Mutating a nanobody against a retrotransposon gag domain

A lysine, with a long stem and a positively charged tip, stood on one helix of the site. Nearby lay a tyrosine, and another helix mixed glutamates with hydrophobic side chains. The target was a retrotransposon gag domain-containing protein from the gambiae species complex, possibly a single domain of it. The structures and binding effects described here were model predictions, and experiments might show something different.

Target sequence: MMSSGTLCELLRKQYSPQVAVFRERTVFYNARQEPGESVTVWYGRLKKLSVDCRFGENLEAILLDKFVTGLRSGMIMDRLCEENEGLTLELALELAVNKECALKSEVAGAGAGLC

Starting nanobody: QVQLVESGGGLVQAGDSLRLSCAASGRTSSLKVMAWFRQAPGKEREFVAAIPLSGGSTYYADSVRGRFTISKDNAKNTVNLRMNSLKSEDTAIYYCAAGRLSLPRVLGIPDLYDYWGQGTQVTVSS

Predicted starting complex, target first:
Amino acid sequence: MMSSGTLCELLRKQYSPQVAVFRERTVFYNARQEPGESVTVWYGRLKKLSVDCRFGENLEAILLDKFVTGLRSGMIMDRLCEENEGLTLELALELAVNKECALKSEVAGAGAGLC
Amino acid sequence: QVQLVESGGGLVQAGDSLRLSCAASGRTSSLKVMAWFRQAPGKEREFVAAIPLSGGSTYYADSVRGRFTISKDNAKNTVNLRMNSLKSEDTAIYYCAAGRLSLPRVLGIPDLYDYWGQGTQVTVSS
Repeated sequence: MMSSGTLCELLRKQYSPQVAVFRERTVFYNARQEPGESVTVWYGRLKKLSVDCRFGENLEAILLDKFVTGLRSGMIMDRLCEENEGLTLELALELAVNKECALKSEVAGAGAGLC
Repeated sequence: QVQLVESGGGLVQAGDSLRLSCAASGRTSSLKVMAWFRQAPGKEREFVAAIPLSGGSTYYADSVRGRFTISKDNAKNTVNLRMNSLKSEDTAIYYCAAGRLSLPRVLGIPDLYDYWGQGTQVTVSS
């Protein structure tokens, strides 16, 4: 039934962007903030991981959810979990950065000068 | 989806002024900030200035504060960098960047910008 040309087309479809999309999404959804990774580096990594995920108009909402839920357990995550569903990506990042800076000041004094 | 094109670079002498422009085109409605970065030979790309597109305060690296002014055209989609009192240390490729986050504390972080121009060379001879 199938010619060699048709088989080649089926193989290309099997390795299509749609297949790559779910592989990219798997990496994205499995990611979590690493030990020692600042919240801005964490967010930047999520952006990079999202590039080929084809989230479309849902991208900002998905980035927000993953940013918050993928944070390491601790005071920064606890601070963000105080917010309701009205939390925006920009506010979430602001709150996380401010909390991280406050925690660094408690340990290192002025060591985090770019806070 | 967004394209940024810088213009206005060139060769000038120390003490001179120069004006860079960045034109944004495409789907610009999601953009909240535009910024300038620069990269000198052998160095990392560094923050120069940023302007929130909704208005408000402009932001500058310490090395350019008082000498450089970032502004936006009222017609939007164009951001300018006026560079006064240029020094040989200002020699670099200047890059326009645009992003969706305008938080002051993160404006200097290149990884948080979504779009970049190809750059324009500024050379300051002494």

Residues were numbered sequentially along each chain, with no antibody scheme. The nanobody bound mainly through its CDR3 loop, which held every mutated position except Lys32 of CDR1. Each step was compared with the parent sequence, the best design up to that point.

The first step changed leucine 101 to aspartate, leucine 103 to phenylalanine, leucine 112 to arginine and tyrosine 113 to tryptophan. The binder's predicted hold loosened, and its pose became uncertain. Leu101 had rested against the target's Tyr43 and Glu90, so an aspartate there may have met charge repulsion, though no mutation was isolated.

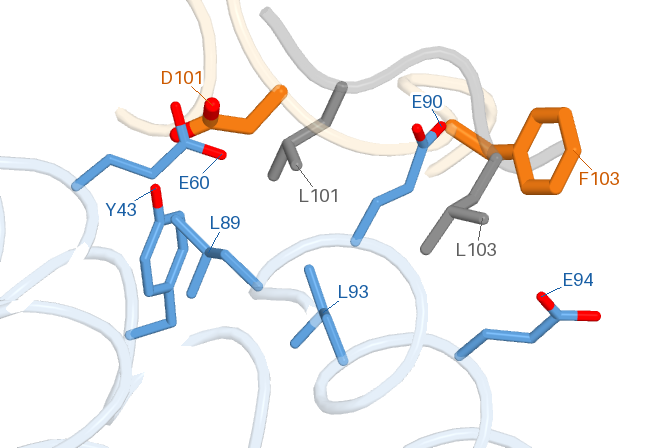
Leucine 103 to phenylalanine and leucine 101 to aspartate, overlaid on the earlier pose near Tyr43, Glu90 and Leu93, with old side chains gray, new ones orange and target residues blue. Throughout, dashed lines are the polar contacts of just the one model drawn; some don't hold up in repeat predictions, and the text doesn't count them.

Swapping valine 106 to isoleucine gave a binder predicted to bind much like the parent sequence. Valine had only grazed the target's Thr40, Leu93 and Val97, and the slightly larger isoleucine still just brushed the latter two.

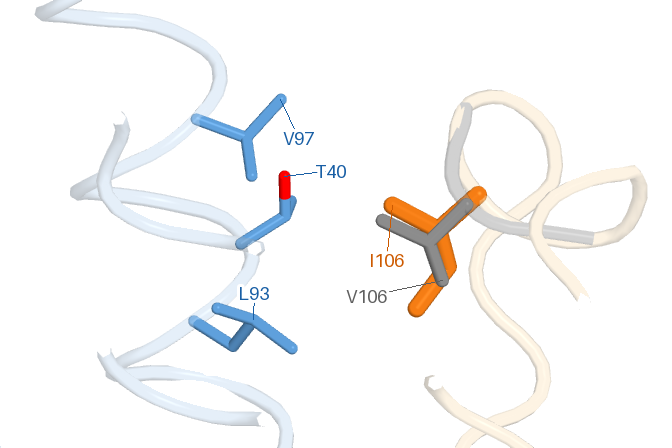
Valine 106 to isoleucine, beside target Thr40, Leu93 and Val97.

The serine 102 to threonine variant bound about as strongly as the parent sequence in the model. Threonine retained a hydroxyl and kept the side-chain and backbone hydrogen bonds to the target's Glu90, although the binder's Asp111 lost its salt bridge to target Lys48.

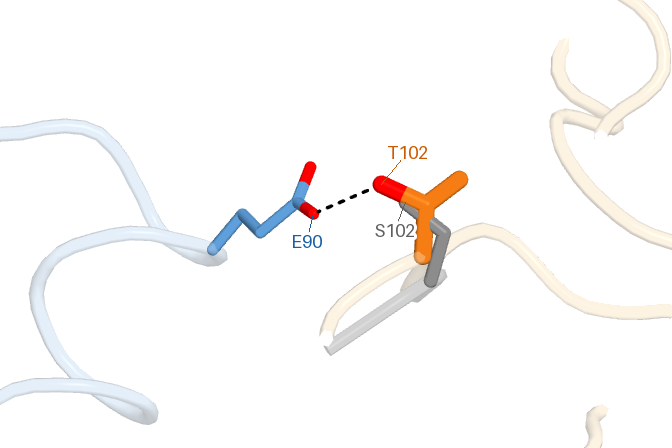
Serine 102 to threonine, beside target Glu90.

For predicted binding, combining leucine 101 to phenylalanine, serine 102 to leucine, aspartate 111 to valine and leucine 112 to isoleucine was detrimental. No reliable pose emerged. The set removed polar groups that had engaged the target's Glu90 and Lys48, one possible cause.

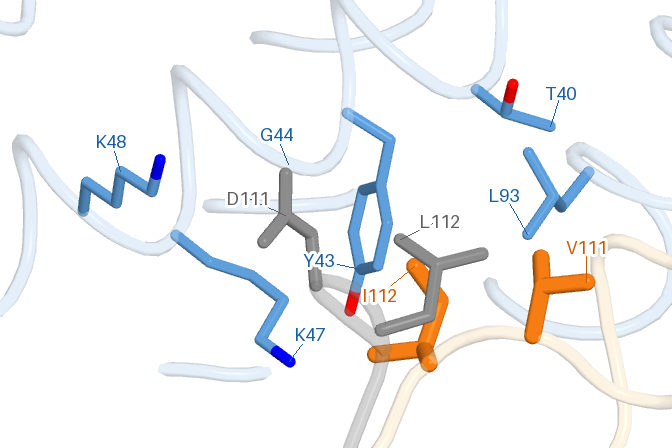
Leucine 112 to isoleucine and aspartate 111 to valine, overlaid on the earlier pose near target Thr40, Tyr43, Lys47 and Lys48.

With lysine 32 to arginine, the computed hold was essentially unchanged. The salt bridge moved from the target's Glu90 to its Glu60, apparently an even trade.

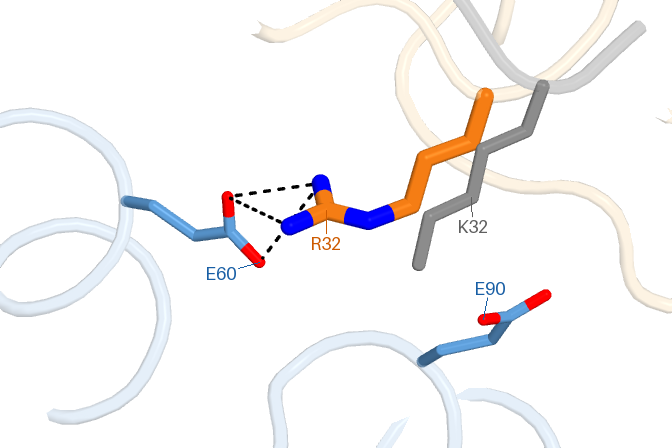
Lysine 32 to arginine, with target Glu60 and Glu90.

Changing aspartate 114 to tyrosine produced a weaker predicted binder with a doubtful pose. Aspartate had formed a salt bridge with the target's Lys47, which an uncharged ring could not replace.

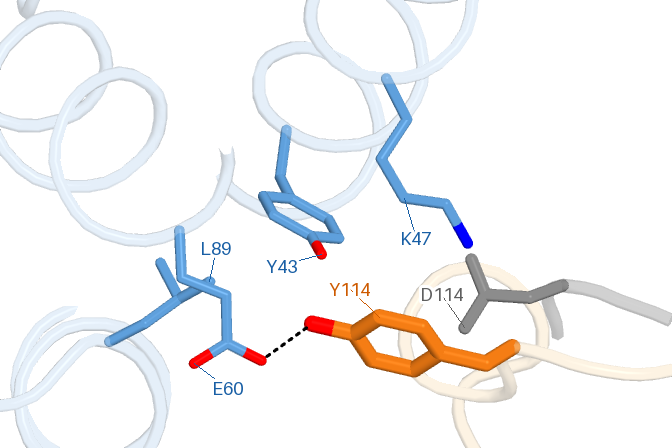
Aspartate 114 to tyrosine, near target Tyr43 and Lys47.

A variant with arginine 100 to proline, leucine 103 to valine, tyrosine 113 to leucine and aspartate 114 to phenylalanine was predicted to bind less strongly. It could not be placed with confidence. The charge facing target Lys47 was gone again, though the other mutations may also have mattered.

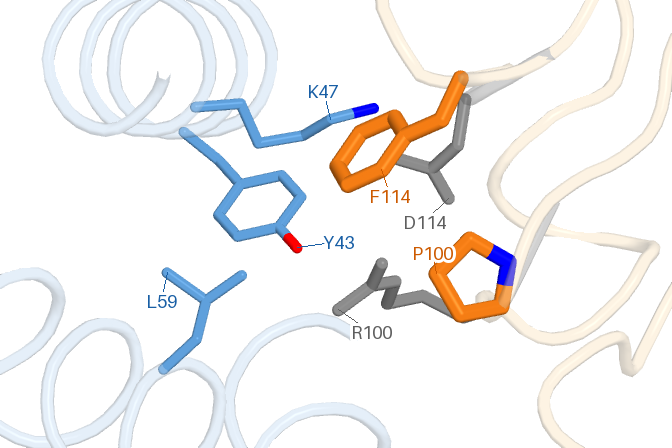
Aspartate 114 to phenylalanine and arginine 100 to proline, overlaid on the earlier pose near target Tyr43, Lys47 and Leu59.

Arginine 105 to proline was detrimental to modelled binding and left the pose unsettled. Arginine had stretched along the target's Val97, Cys101 and Cys115 and hydrogen bonded to Asn98. Proline lacked that reach and may also have constrained the loop.

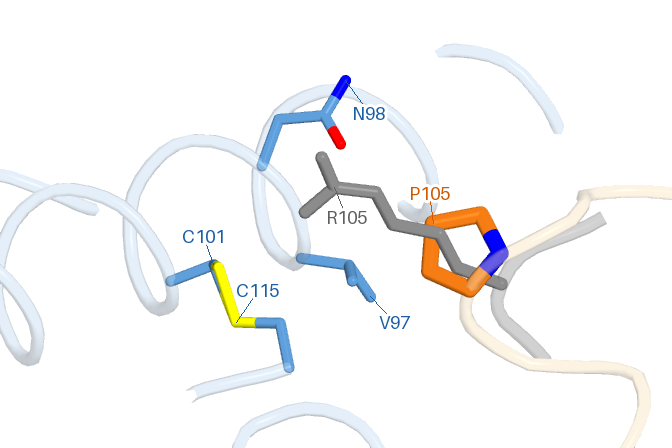
Arginine 105 to proline, near target Val97, Asn98, Cys101 and Cys115.

With isoleucine 109 to tyrosine, the predicted hold tightened. Both side chains lay against the target's Thr40, so the gain may have come from the loop resettling: the binder's Val106 now pressed on Val97, and its Asp111 on Thr40 and Val41, while its Arg105 slipped off Val97. This variant became the parent sequence.

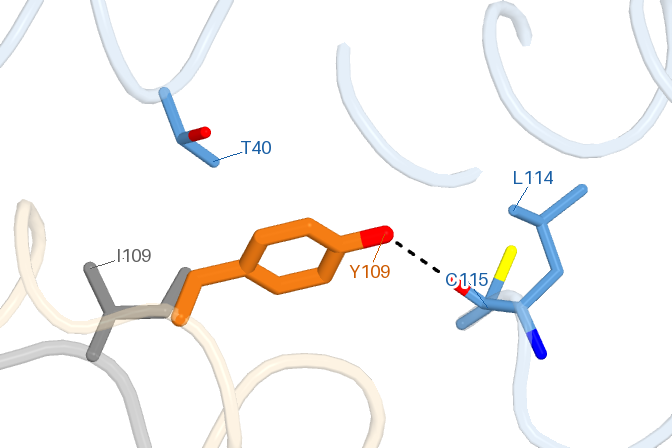
Isoleucine 109 to tyrosine, near target Thr40, Leu114 and Cys115.

Valine 106 to isoleucine, repeated on this background, gave a far weaker predicted binder with no dependable pose. With valine now snug against the target's Val97, extra bulk may have been harder to fit in this particular loop.

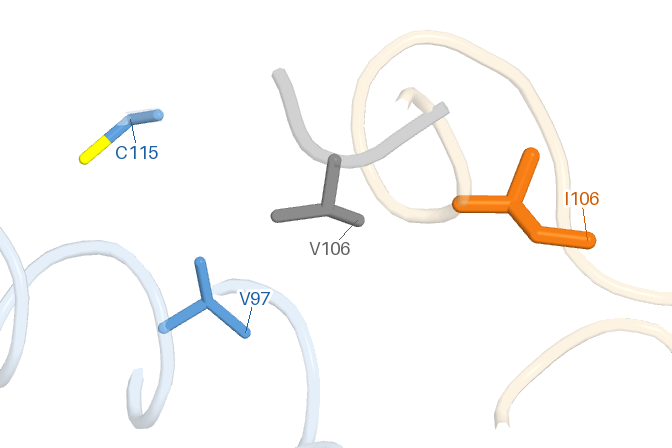
Valine 106 to isoleucine, overlaid on the earlier pose near target Val97 and Cys115.

The leucine 101 to glycine variant bound far less strongly in the model, and its placement was uncertain. Glycine left nothing to cover the target's Tyr43 and Glu90, and probably made the loop more flexible.

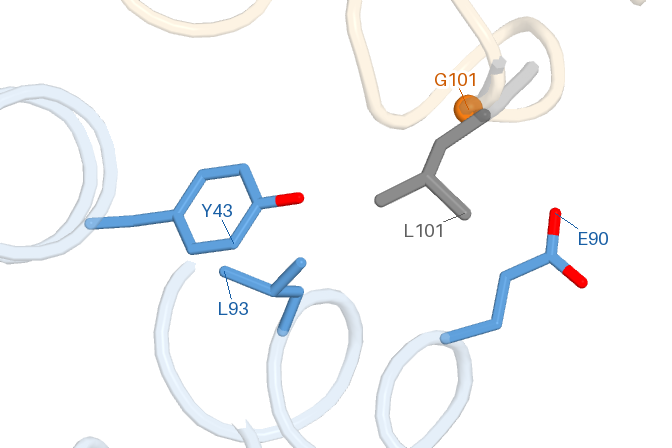
Leucine 101 to glycine, overlaid on the earlier pose near target Tyr43, Glu90 and Leu93.

Together, glycine 99 to alanine, leucine 101 to phenylalanine, arginine 105 to lysine and valine 106 to isoleucine were beneficial for predicted binding. Phenylalanine kept leucine's contacts and extended to the target's Leu89 and Leu93, as suited a broad hydrophobic ring. Ile106 shifted to Leu93 and Glu94, Lys105 leaned on Glu94, and Ala99 made no lasting contact. The credit could not be divided, and all four entered the parent sequence.

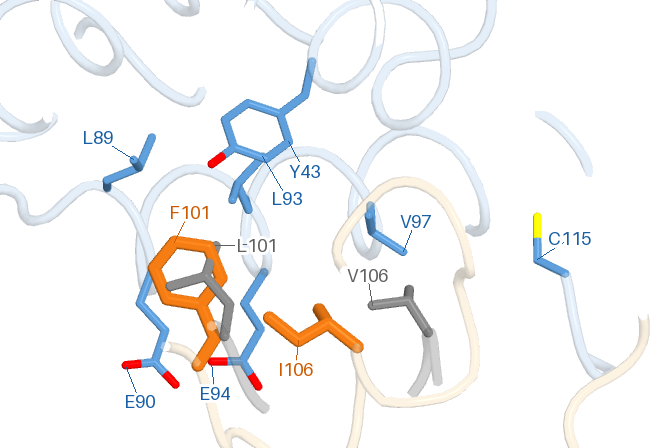
Leucine 101 to phenylalanine and valine 106 to isoleucine, near target Tyr43, Leu89, Leu93 and Val97.

With lysine 105 to arginine, the computed hold tightened greatly. Where lysine had rested on the target's Glu94, arginine lay along Val97 and Cys101 and hydrogen bonded to Asn98. Both carried a positive charge, so arginine's reach and flat, hydrogen-bonding tip probably made the difference. The restored arginine was carried forward.

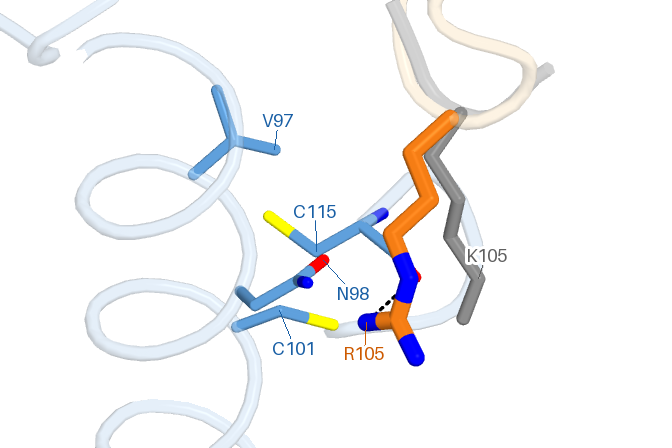
Lysine 105 to arginine, with the old binder overlaid on the new pose, near target Val97, Asn98 and Cys101.

Swapping arginine 105 to asparagine left a much weaker predicted binder. The short amide only skimmed the target's Glu94, Val97 and Asn98, suggesting that polarity without length was insufficient.

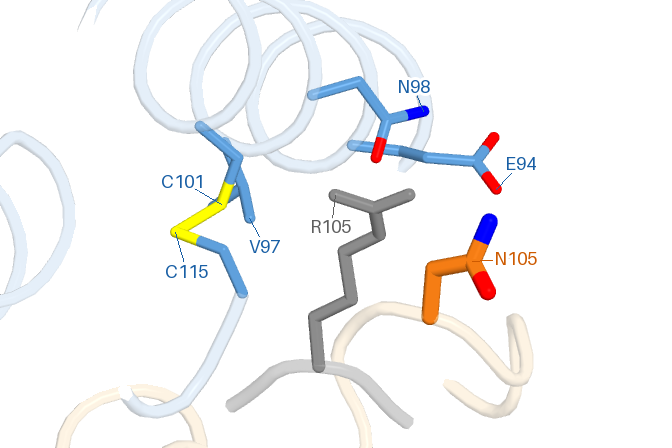
Arginine 105 to asparagine, near target Glu94, Val97, Asn98 and Cys101.

The variant with phenylalanine 101 to tyrosine, arginine 105 to glycine, tyrosine 109 to alanine and aspartate 114 to phenylalanine was predicted to bind far less strongly. Tyr101 gained a hydrogen bond to the target's Glu60, but Gly105 abandoned Val97, Asn98 and Cys101, and Ala109 scarcely reached Thr40. Phe114 touched Lys47 without a salt bridge. Those losses together presumably outweighed the new bond.

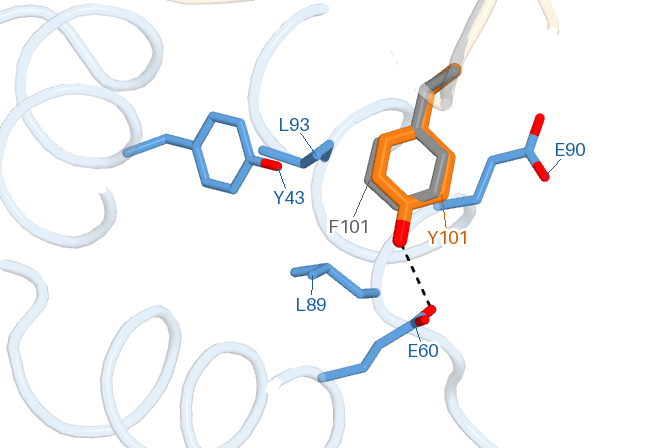
Phenylalanine 101 to tyrosine, near target Tyr43, Glu60, Leu89, Glu90 and Leu93.

Combining arginine 100 to leucine, leucine 103 to arginine, aspartate 111 to leucine and leucine 112 to glutamate was highly detrimental to predicted binding. The pose shifted. Arg103 left the target's Leu93 and Glu94 and took over Arg100's salt bridge to Glu60, while the binder's Phe101 came away from Tyr43, Leu89 and Glu90. New contacts, including a hydrogen bond from Glu112 to target Tyr43, apparently did not compensate.

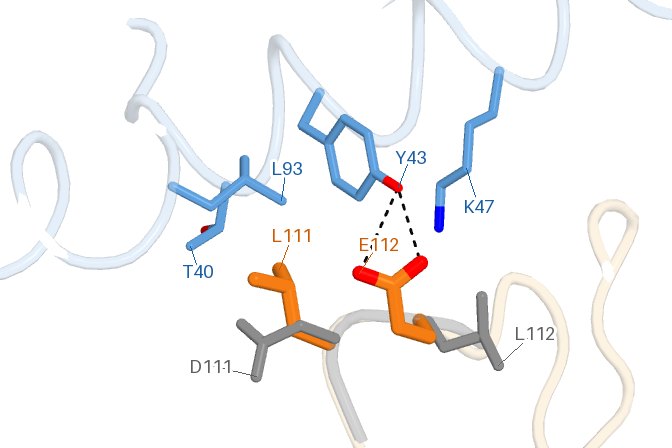
Aspartate 111 to leucine and leucine 112 to glutamate, with the old binder overlaid on the new pose, near target Thr40, Tyr43, Lys47 and Leu93.

With aspartate 111 to valine, the modelled hold loosened. Valine kept the backbone hydrogen bond to the target's Lys47 and the contact with Gly44, but traded Thr40 and Val41 for Tyr43. The binder's Leu112 also lost its backbone bond to Lys47, suggesting that aspartate had helped seat this stretch.

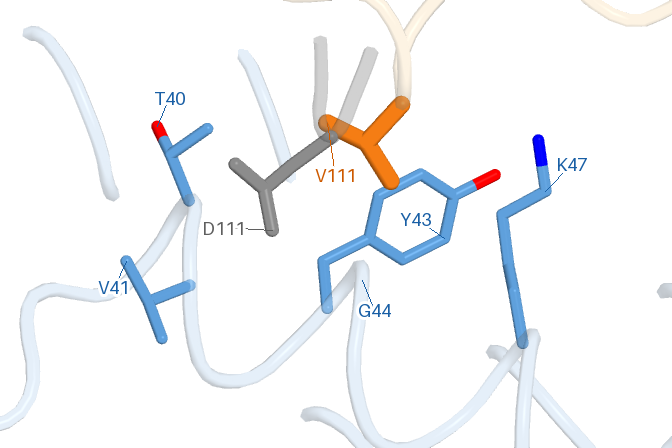
Aspartate 111 to valine, near target Thr40, Val41, Tyr43, Gly44 and Lys47.

The best design overall came from restoring Arg105, and differed from the start by Ala99, Phe101, Ile106 and Tyr109. It was predicted to bind far better than the starting nanobody, with a confidently modelled interface.

Final nanobody: QVQLVESGGGLVQAGDSLRLSCAASGRTSSLKVMAWFRQAPGKEREFVAAIPLSGGSTYYADSVRGRFTISKDNAKNTVNLRMNSLKSEDTAIYYCAAARFSLPRILGYPDLYDYWGQGTQVTVSS

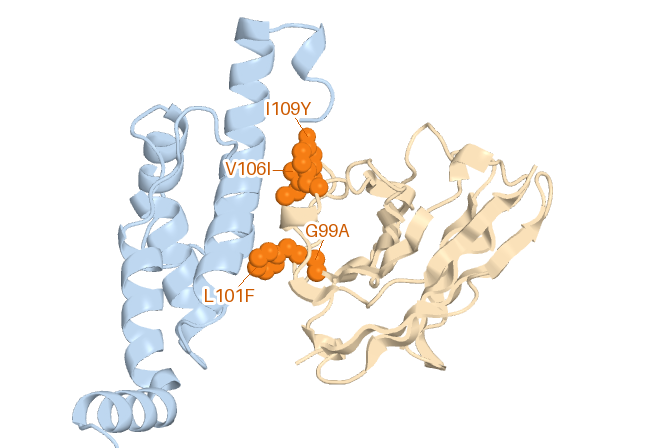
The final complex, with the target pale blue, the binder pale orange and side chains that differ from the start as orange spheres.

The predictions favored a CDR3 with a hydrophobic middle and polar anchors. Binder position 105 called for arginine, reaching the target's Val97, Asn98 and Cys101. Position 101 suited a large hydrophobic side chain over target Tyr43, Leu89 and Glu90, though phenylalanine was never tested alone. Leucine at 103 and isoleucine at 106 covered the target's Leu93, the isoleucine depending on its neighbors, and tyrosine was preferred at 109 beside target Thr40. The target's Lys47 was held by the binder's backbone from 111 to 113 and by a salt bridge from Asp114, with aspartate also favored at 111. Positive side chains at 32 and 100 paired with the target's Glu90 and Glu60. The predictions argued against shortening 105, stripping the side chain from 101, or replacing either aspartate with a hydrophobic or aromatic residue.